Side-chain replacements in a minibinder against a bacterial zinc finger protein

The target, a bacterial YgiT-type zinc finger domain-containing protein: MESCHICGSDKFTEELVNETFEIEGKLILVEGIPAKVCSRCGEITFSSETAENIRLMLNSNQKSQRKIEIDVFAFSA

The starting binder, 92 residues long: SPEEVDRIARILVEEFLRGRSGPGIPGFILEMLEELEGEPEARAALFNAFMAAYRLLRRSGDVEKALEIIKRHVRKYYESARRIAEKVLRRR

The predicted pose of the binder on its target:
């Protein structure tokens, strides 16, 4: 594994991360994505297979595991 | 050429700027992976570079550092990045 392409550190942790995508006006949360995280700067990197699996998951008709509700407030002065 | 690398990088960074105000990662970043089918090294490198540049633009608006990251990867994966930039332009 090579050094961090942002800060040059060679220290990483393997973590499961969550990412939220916006697709056609809809928010989709993907939990538990395998990632390498730079211990020095926090930059998150994904393997090629992980990136492709995310793309395929979100392009499929696969049903989500669960749904969450998010209240939306407009800031008013 | 250096001019073409710069042009491609600016197309990509401009697109990320357009998406930085939304509540999630813009789906276009995932759509770009379609152009990289069969190119696993380019896919990993470009996807991670795009995510890093997007995060920078969203957090701090540091366009120059985002361009630096993108240019570095465009130089290495020129043909792949060029196809993606053309896809961006077709969307506009």
């Amino acid at each position: 594994m090579e050094s961090c392409h942002i800060c040059g550190s060679d220290k990483f942790t393997e973590e499961l991360v969550n990412e939220t995508f916006e697709i056609e006006g809809k928010l989709i949360l993907v939990e538990g994505i395998p990632a390498k995280v730079c211990s020095r700067c926090g930059e998150i990197t994904f393997s090629s297979e992980t990136a492709e699996n995310i793309r395929l998951m979100l392009n499929s008709n696969q049903k989500s595991q669960r749904k969450i509700e998010i209240d939306v407030f407009a800031f008013s002065a | 050429s250096p001019e073409e690398v710069d042009r491609i990088a600016r197309i990509l960074v401009e697109e990320f700027l357009r998406g930085r105000s939304g509540p999630g990662i813009p789906g276009f970043i995932l759509e770009m992976l379609e152009e990289l089918e069969g190119e696993p090294e380019a896919r990993a490198a470009l996807f991670n570079a795009f995510m890093a540049a997007y995060r920078l633009l969203r957090r701090s608006g540091d366009v120059e550092k985002a361009l630096e990251i993108i240019k570095r990867h465009v130089r290495k994966y020129y043909e792949s990045a060029r196809r993606i930039a053309e896809k961006v332009l077709r969307r506009r």

The site on the target comprised strand residues E19 to I23, L27 and E43 to T45; helical residues S48, A51, E52, I54, R55 and L58; and loop residues H5, I6, F46 and S47. All structures and binding effects here were predicted by computation, not measured in a laboratory. Each variant was made from the template, meaning the best design up to that point.

The first variant combined G24->P and I25->G in a binder loop. G24 had grazed target T20, F21, E22 and L27, while I25 had packed on target E19 and F21 and made backbone hydrogen bonds with T20 and E22. Relative to the template, the predicted interaction was far weaker, and no reliable pose emerged. Proline restricts the backbone and glycine removes packing, so either might have disrupted the strand pairing.

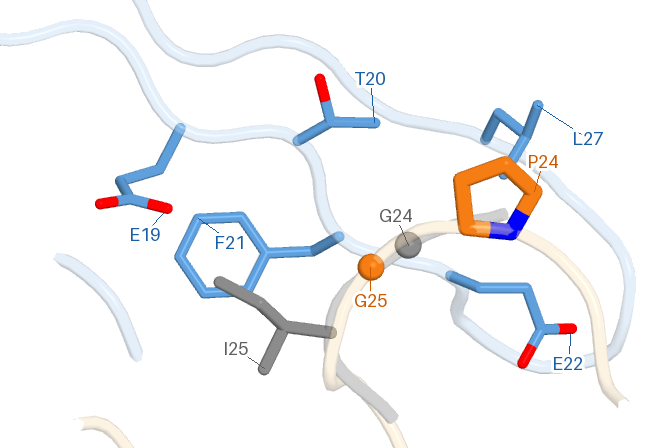
G24->P and I25->G near target E19, T20, F21, E22 and L27, with old side chains gray, new ones orange and target residues blue. In every panel, a dashed line is a polar contact in that particular model; the text follows the consensus of the predictions, so the two can differ.

E34->K reversed a charge in the binder's second helix, where the glutamate had formed a salt bridge with target R55. The change hurt predicted binding. Lysine still packed on that arginine but lost the bridge, a possible cost in this template.

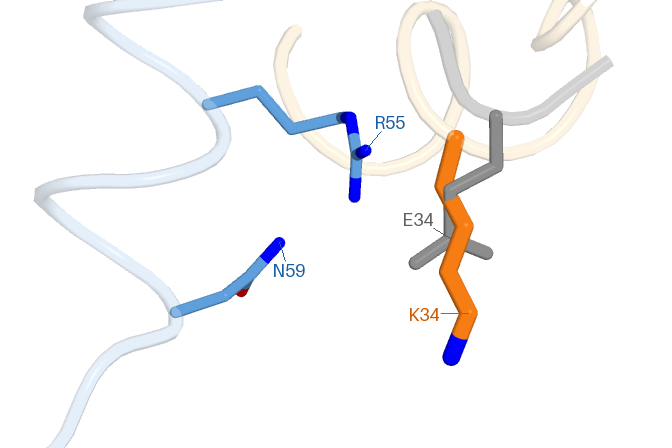
E34->K with target R55 and N59.

G24->V altered only the loop glycine that skimmed target T20 to E22 and L27. Predicted affinity was greatly reduced, with no dependable pose. Both proline and valine had now accompanied a lost pose, suggesting that this position needed glycine's small size or backbone freedom.

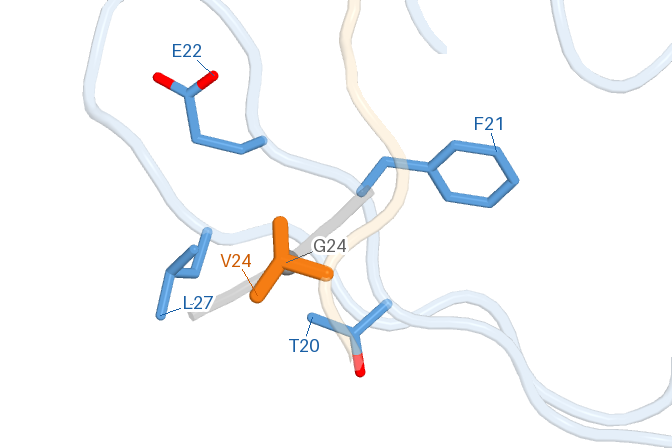
G24->V with target T20, F21, E22 and L27.

G19->A and R20->L changed binder loop residues that had no steady target contact. The predicted result was worse. Neither new residue gained a contact, and binder P23 lost its packing on target E22, perhaps because the loop changed shape.

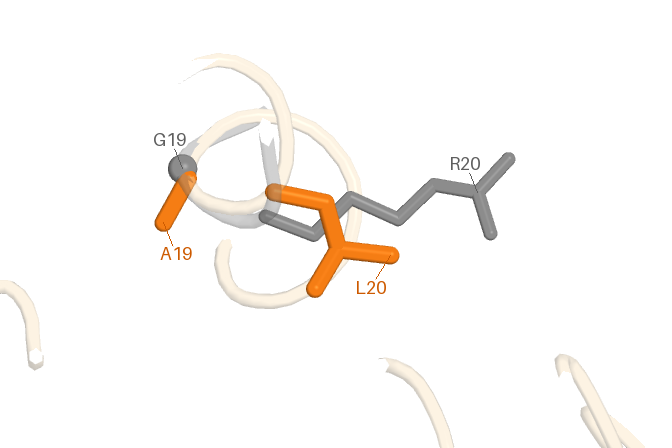
G19->A and R20->L, with no target residue close enough to draw.

I25->V was paired with R43->N. Binder I25 had lain along the target strand, and R43, in the third helix, had hydrogen-bonded to target S48 and formed a salt bridge with E52. The pair seemed neutral for predicted binding. Valine kept the backbone bonds and the packing on target F21, while asparagine made no steady contact. The R43 contacts were apparently dispensable, or offset by new ones from binder L30 and E34 to target N59.

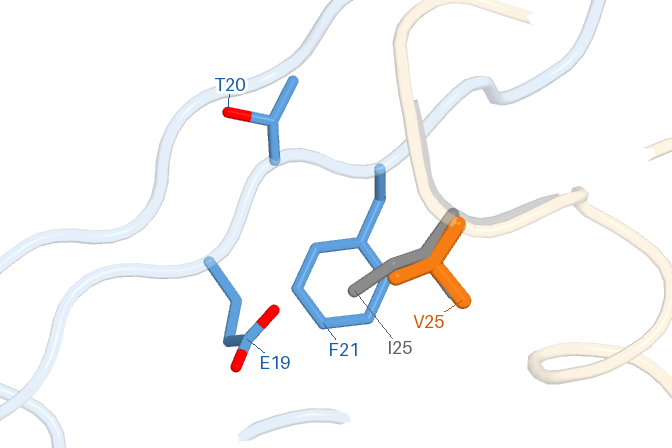
I25->V with target E19, T20 and F21.

R43->H and R55->V removed two arginines from the binder's third helix, the former bridged to target E52 and the latter to target E19 and E43. Together they badly hurt predicted binding. Histidine packed on target A51 and R55, valine made no steady contact, and binder L30 and L33 lost packing on the target helix. The combined losses may have mattered, but neither replacement could be blamed alone.

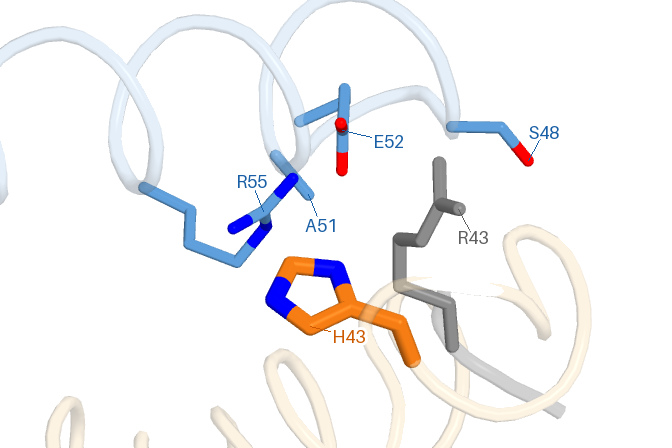
R43->H with target S48, A51, E52 and R55.

R43->K came with F47->L. Binder R43 had engaged target S48 and E52, and neighboring F47 had packed on target F46 and A51. The computed interaction was weaker than the template's. Lysine kept the salt bridge, but its position and binder P40 both lost hydrogen bonds to target S48. Leucine reached only A51, so losing the contact between aromatic rings was a plausible contributor.

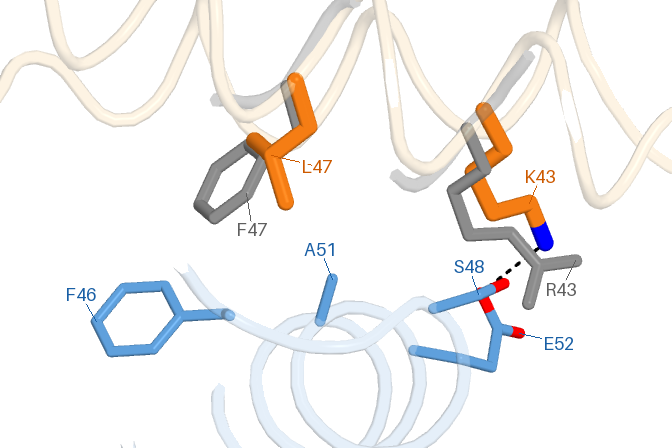
R43->K and F47->L with target F46, S48, A51 and E52.

P26->I and R43->E replaced a binder loop proline that brushed target E22 and the arginine bridged to target E52. The change was about neutral for predicted binding. Glutamate put a like charge near E52, but isoleucine packed on target F21 and E22, and binder E37 gained a salt bridge with target R55. Gains and losses may have cancelled.

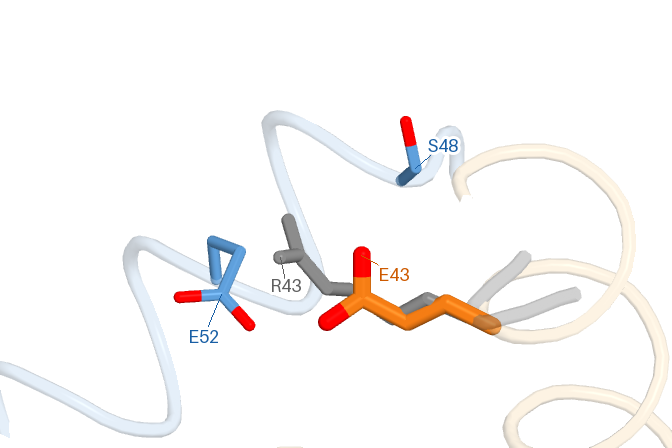
R43->E with target S48 and E52.

G22->N and F47->E altered a binder loop glycine lightly touching target E22 and the ring resting on target F46 and A51. Predicted affinity fell steeply, and the binder had no convincing pose. A charge against that nonpolar patch would probably be costly, although the glycine replacement could also have contributed.

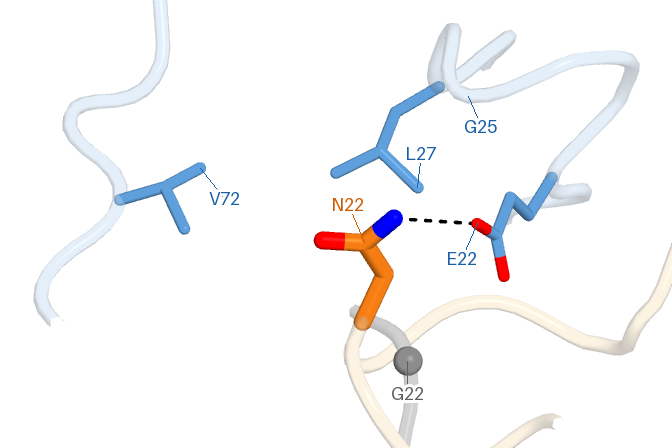
G22->N with target E22, G25, L27 and V72.

L56->I and I69->L swapped similar side chains. Binder L56, in the third helix, had no steady target contact, and I69, in the fourth, had packed on target I6. The prediction was better, and this variant became the template. L69 still packed on I6, and I56 remained without steady contact, so the contacts did not explain the gain.

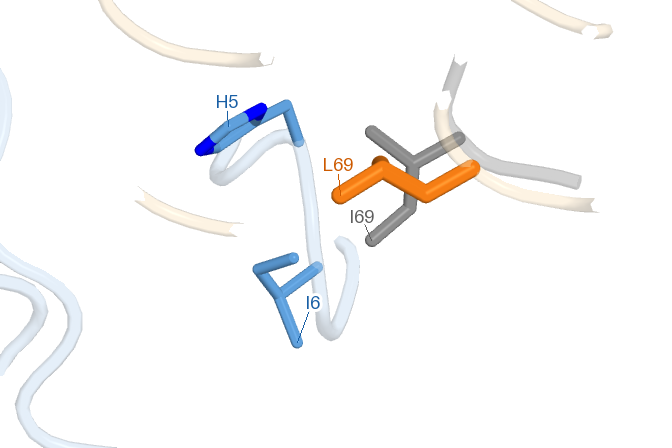
I69->L with target H5 and I6.

I25->K put a charge in place of the binder isoleucine paired with the target strand and packed on its E19 and F21. It seemed to hurt predicted binding severely. Lysine held no steady contact, even through its backbone, despite the acidic residues on that strand. Since valine had been tolerated, a branched nonpolar side chain against target F21 probably helped hold the pairing.

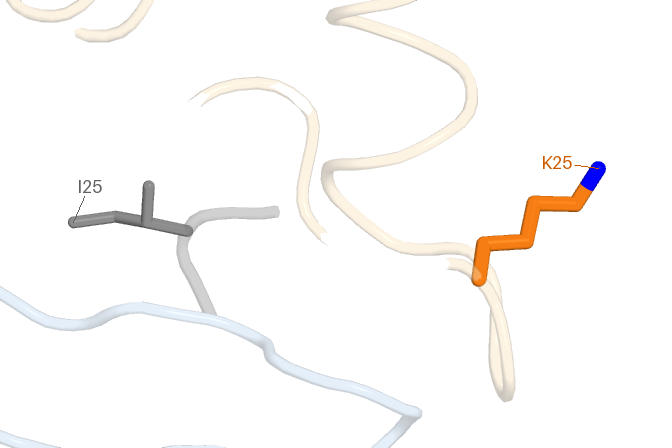
I25->K, with the old binder laid onto the new pose and no target residue close enough to draw.

R55->E reversed the binder charge that had bridged target E19 and E43 and hydrogen-bonded to the I44 backbone. Predicted binding hardly changed. Glutamate made no steady contact, while binder I29 gained packing on target F21 and binder L30 moved from target F21 and I54 to I23. The salt bridges thus appeared dispensable here, and their loss alone seemed unlikely to explain the earlier R43->H and R55->V result.

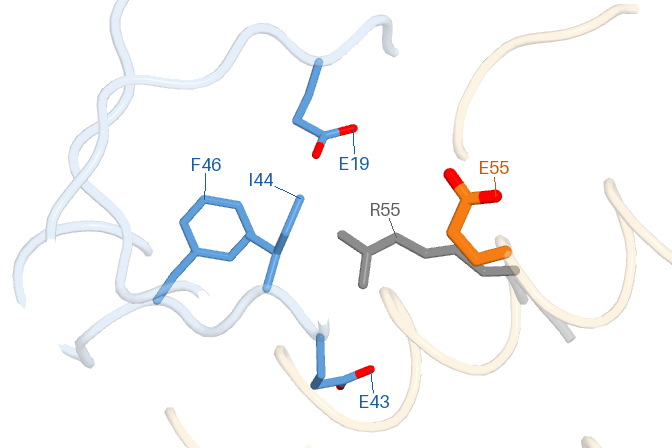
Binder R55->E with target E19, E43, I44 and F46.

E34->K was tried again, now on the template carrying I56 and L69, where the glutamate still bridged target R55. The predicted interaction was stronger, and the replacement was carried forward. Lysine again packed on the arginine without a bridge. Binder I29 and L30 rearranged as in the preceding neutral variant, so the contacts offered no clear reason. The opposite results for one replacement suggested dependence on background, or uncertainty in the predictions.

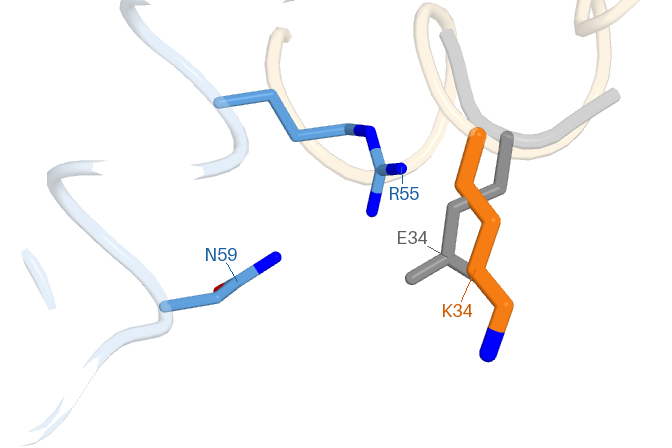
E34->K with target R55 and N59.

P40->R replaced a proline early in the binder's third helix that only grazed target S48 in this template. The change greatly hurt predicted binding. Arginine touched S48 just as lightly, while binder I29, L30 and M51 lost packing on target F21, R55 and E19, respectively. Proline may have served to shape the start of the helix.

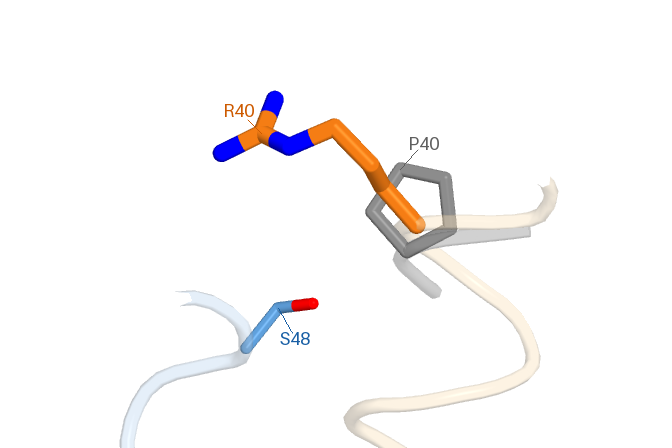
P40->R with target S48.

L30->F and L69->A enlarged one binder leucine and shortened another. L30, in the second helix, had packed on target I23, R55 and L58, and L69 on target I6. Predicted affinity was reduced. Phenylalanine additionally reached target F21 and I54, but binder I29 lost F21 and alanine lost I6. Crowding by the ring or the uncovered I6 could have been responsible.

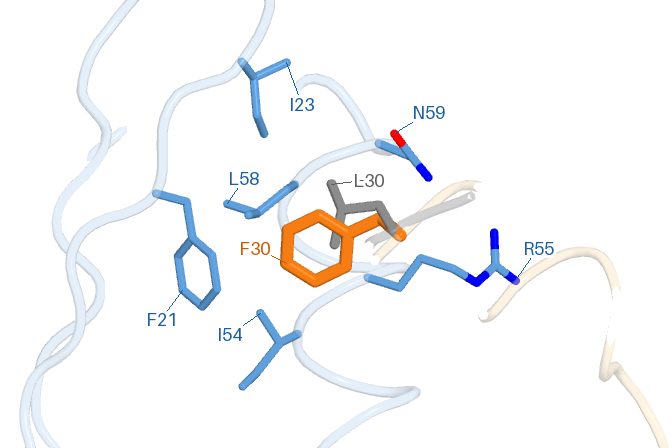
L30->F with target F21, I23, I54, R55, L58 and N59.

N48->Q lengthened an amide in the binder's third helix that had packed on target T45 and F46 and hydrogen-bonded to the F46 backbone. The predicted outcome was far worse. Glutamine kept the hydrogen bond but lost the packing, and the pose shifted, costing binder I25, I29 and L33 contacts. The extra methylene probably displaced the binder to accommodate that bond.

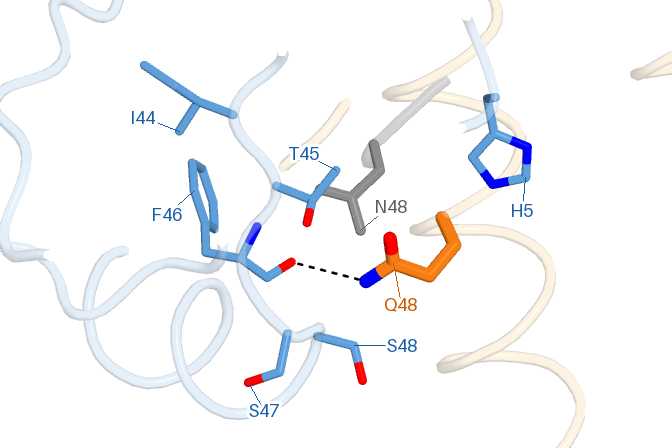
N48->Q with target H5, I44, T45, F46, S47 and S48.

V13->L and L33->S changed a residue in the binder's first helix with no steady target contact and one in the second that had packed on target A51 and R55. The pair seemed to help predicted binding and was kept. L13 still made no steady contact, serine only brushed target A51, E52 and R55, and binder R43 now packed on A51 and no longer lay close to target R55. Serine may have made room for R43, or leucine may have improved the binder's internal packing.

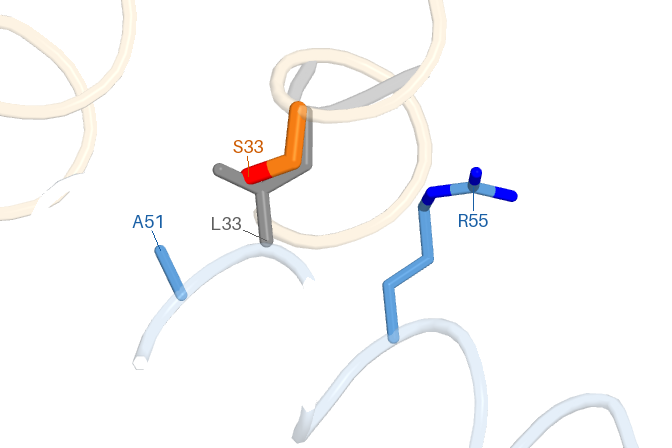
L33->S with target A51 and R55.

That variant was the best overall, carrying V13->L, L33->S, E34->K, L56->I and I69->L. Its interface was confidently modelled, and it was predicted to bind far better than the start.

The final sequence: SPEEVDRIARILLEEFLRGRSGPGIPGFILEMSKELEGEPEARAALFNAFMAAYRILRRSGDVEKALELIKRHVRKYYESARRIAEKVLRRR

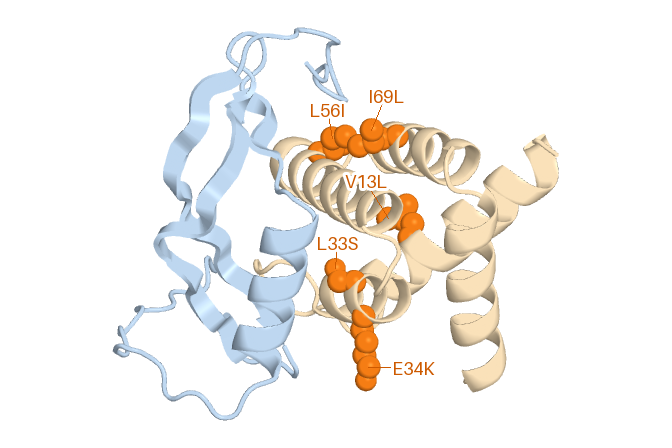
The final complex, with the target pale blue, the binder pale orange and side chains that differ from the start as orange spheres.

The predictions favored a binder loop paired through its backbone with target T20 and E22, with glycine at binder position 24 and a branched nonpolar residue at 25 against target F21. On the binder's third helix, they favored proline at 40 beside target S48 and asparagine at 48 reaching the target F46 backbone. Less certainly, because these were changed only in pairs, they favored an aromatic ring at binder position 47 on target F46 and A51, leucine at 30 against target L58, leucine at 69 on target I6, and a small residue at 33.

Salt bridges were a poorer guide: those from binder positions 34, 43 and 55 could each be lost in some variant without a predicted penalty. The predictions argued mainly against bulk at binder position 24, lysine at 25, arginine at 40, a longer amide at 48 and, tentatively, a charge at 47 or removing the arginines at 43 and 55 together.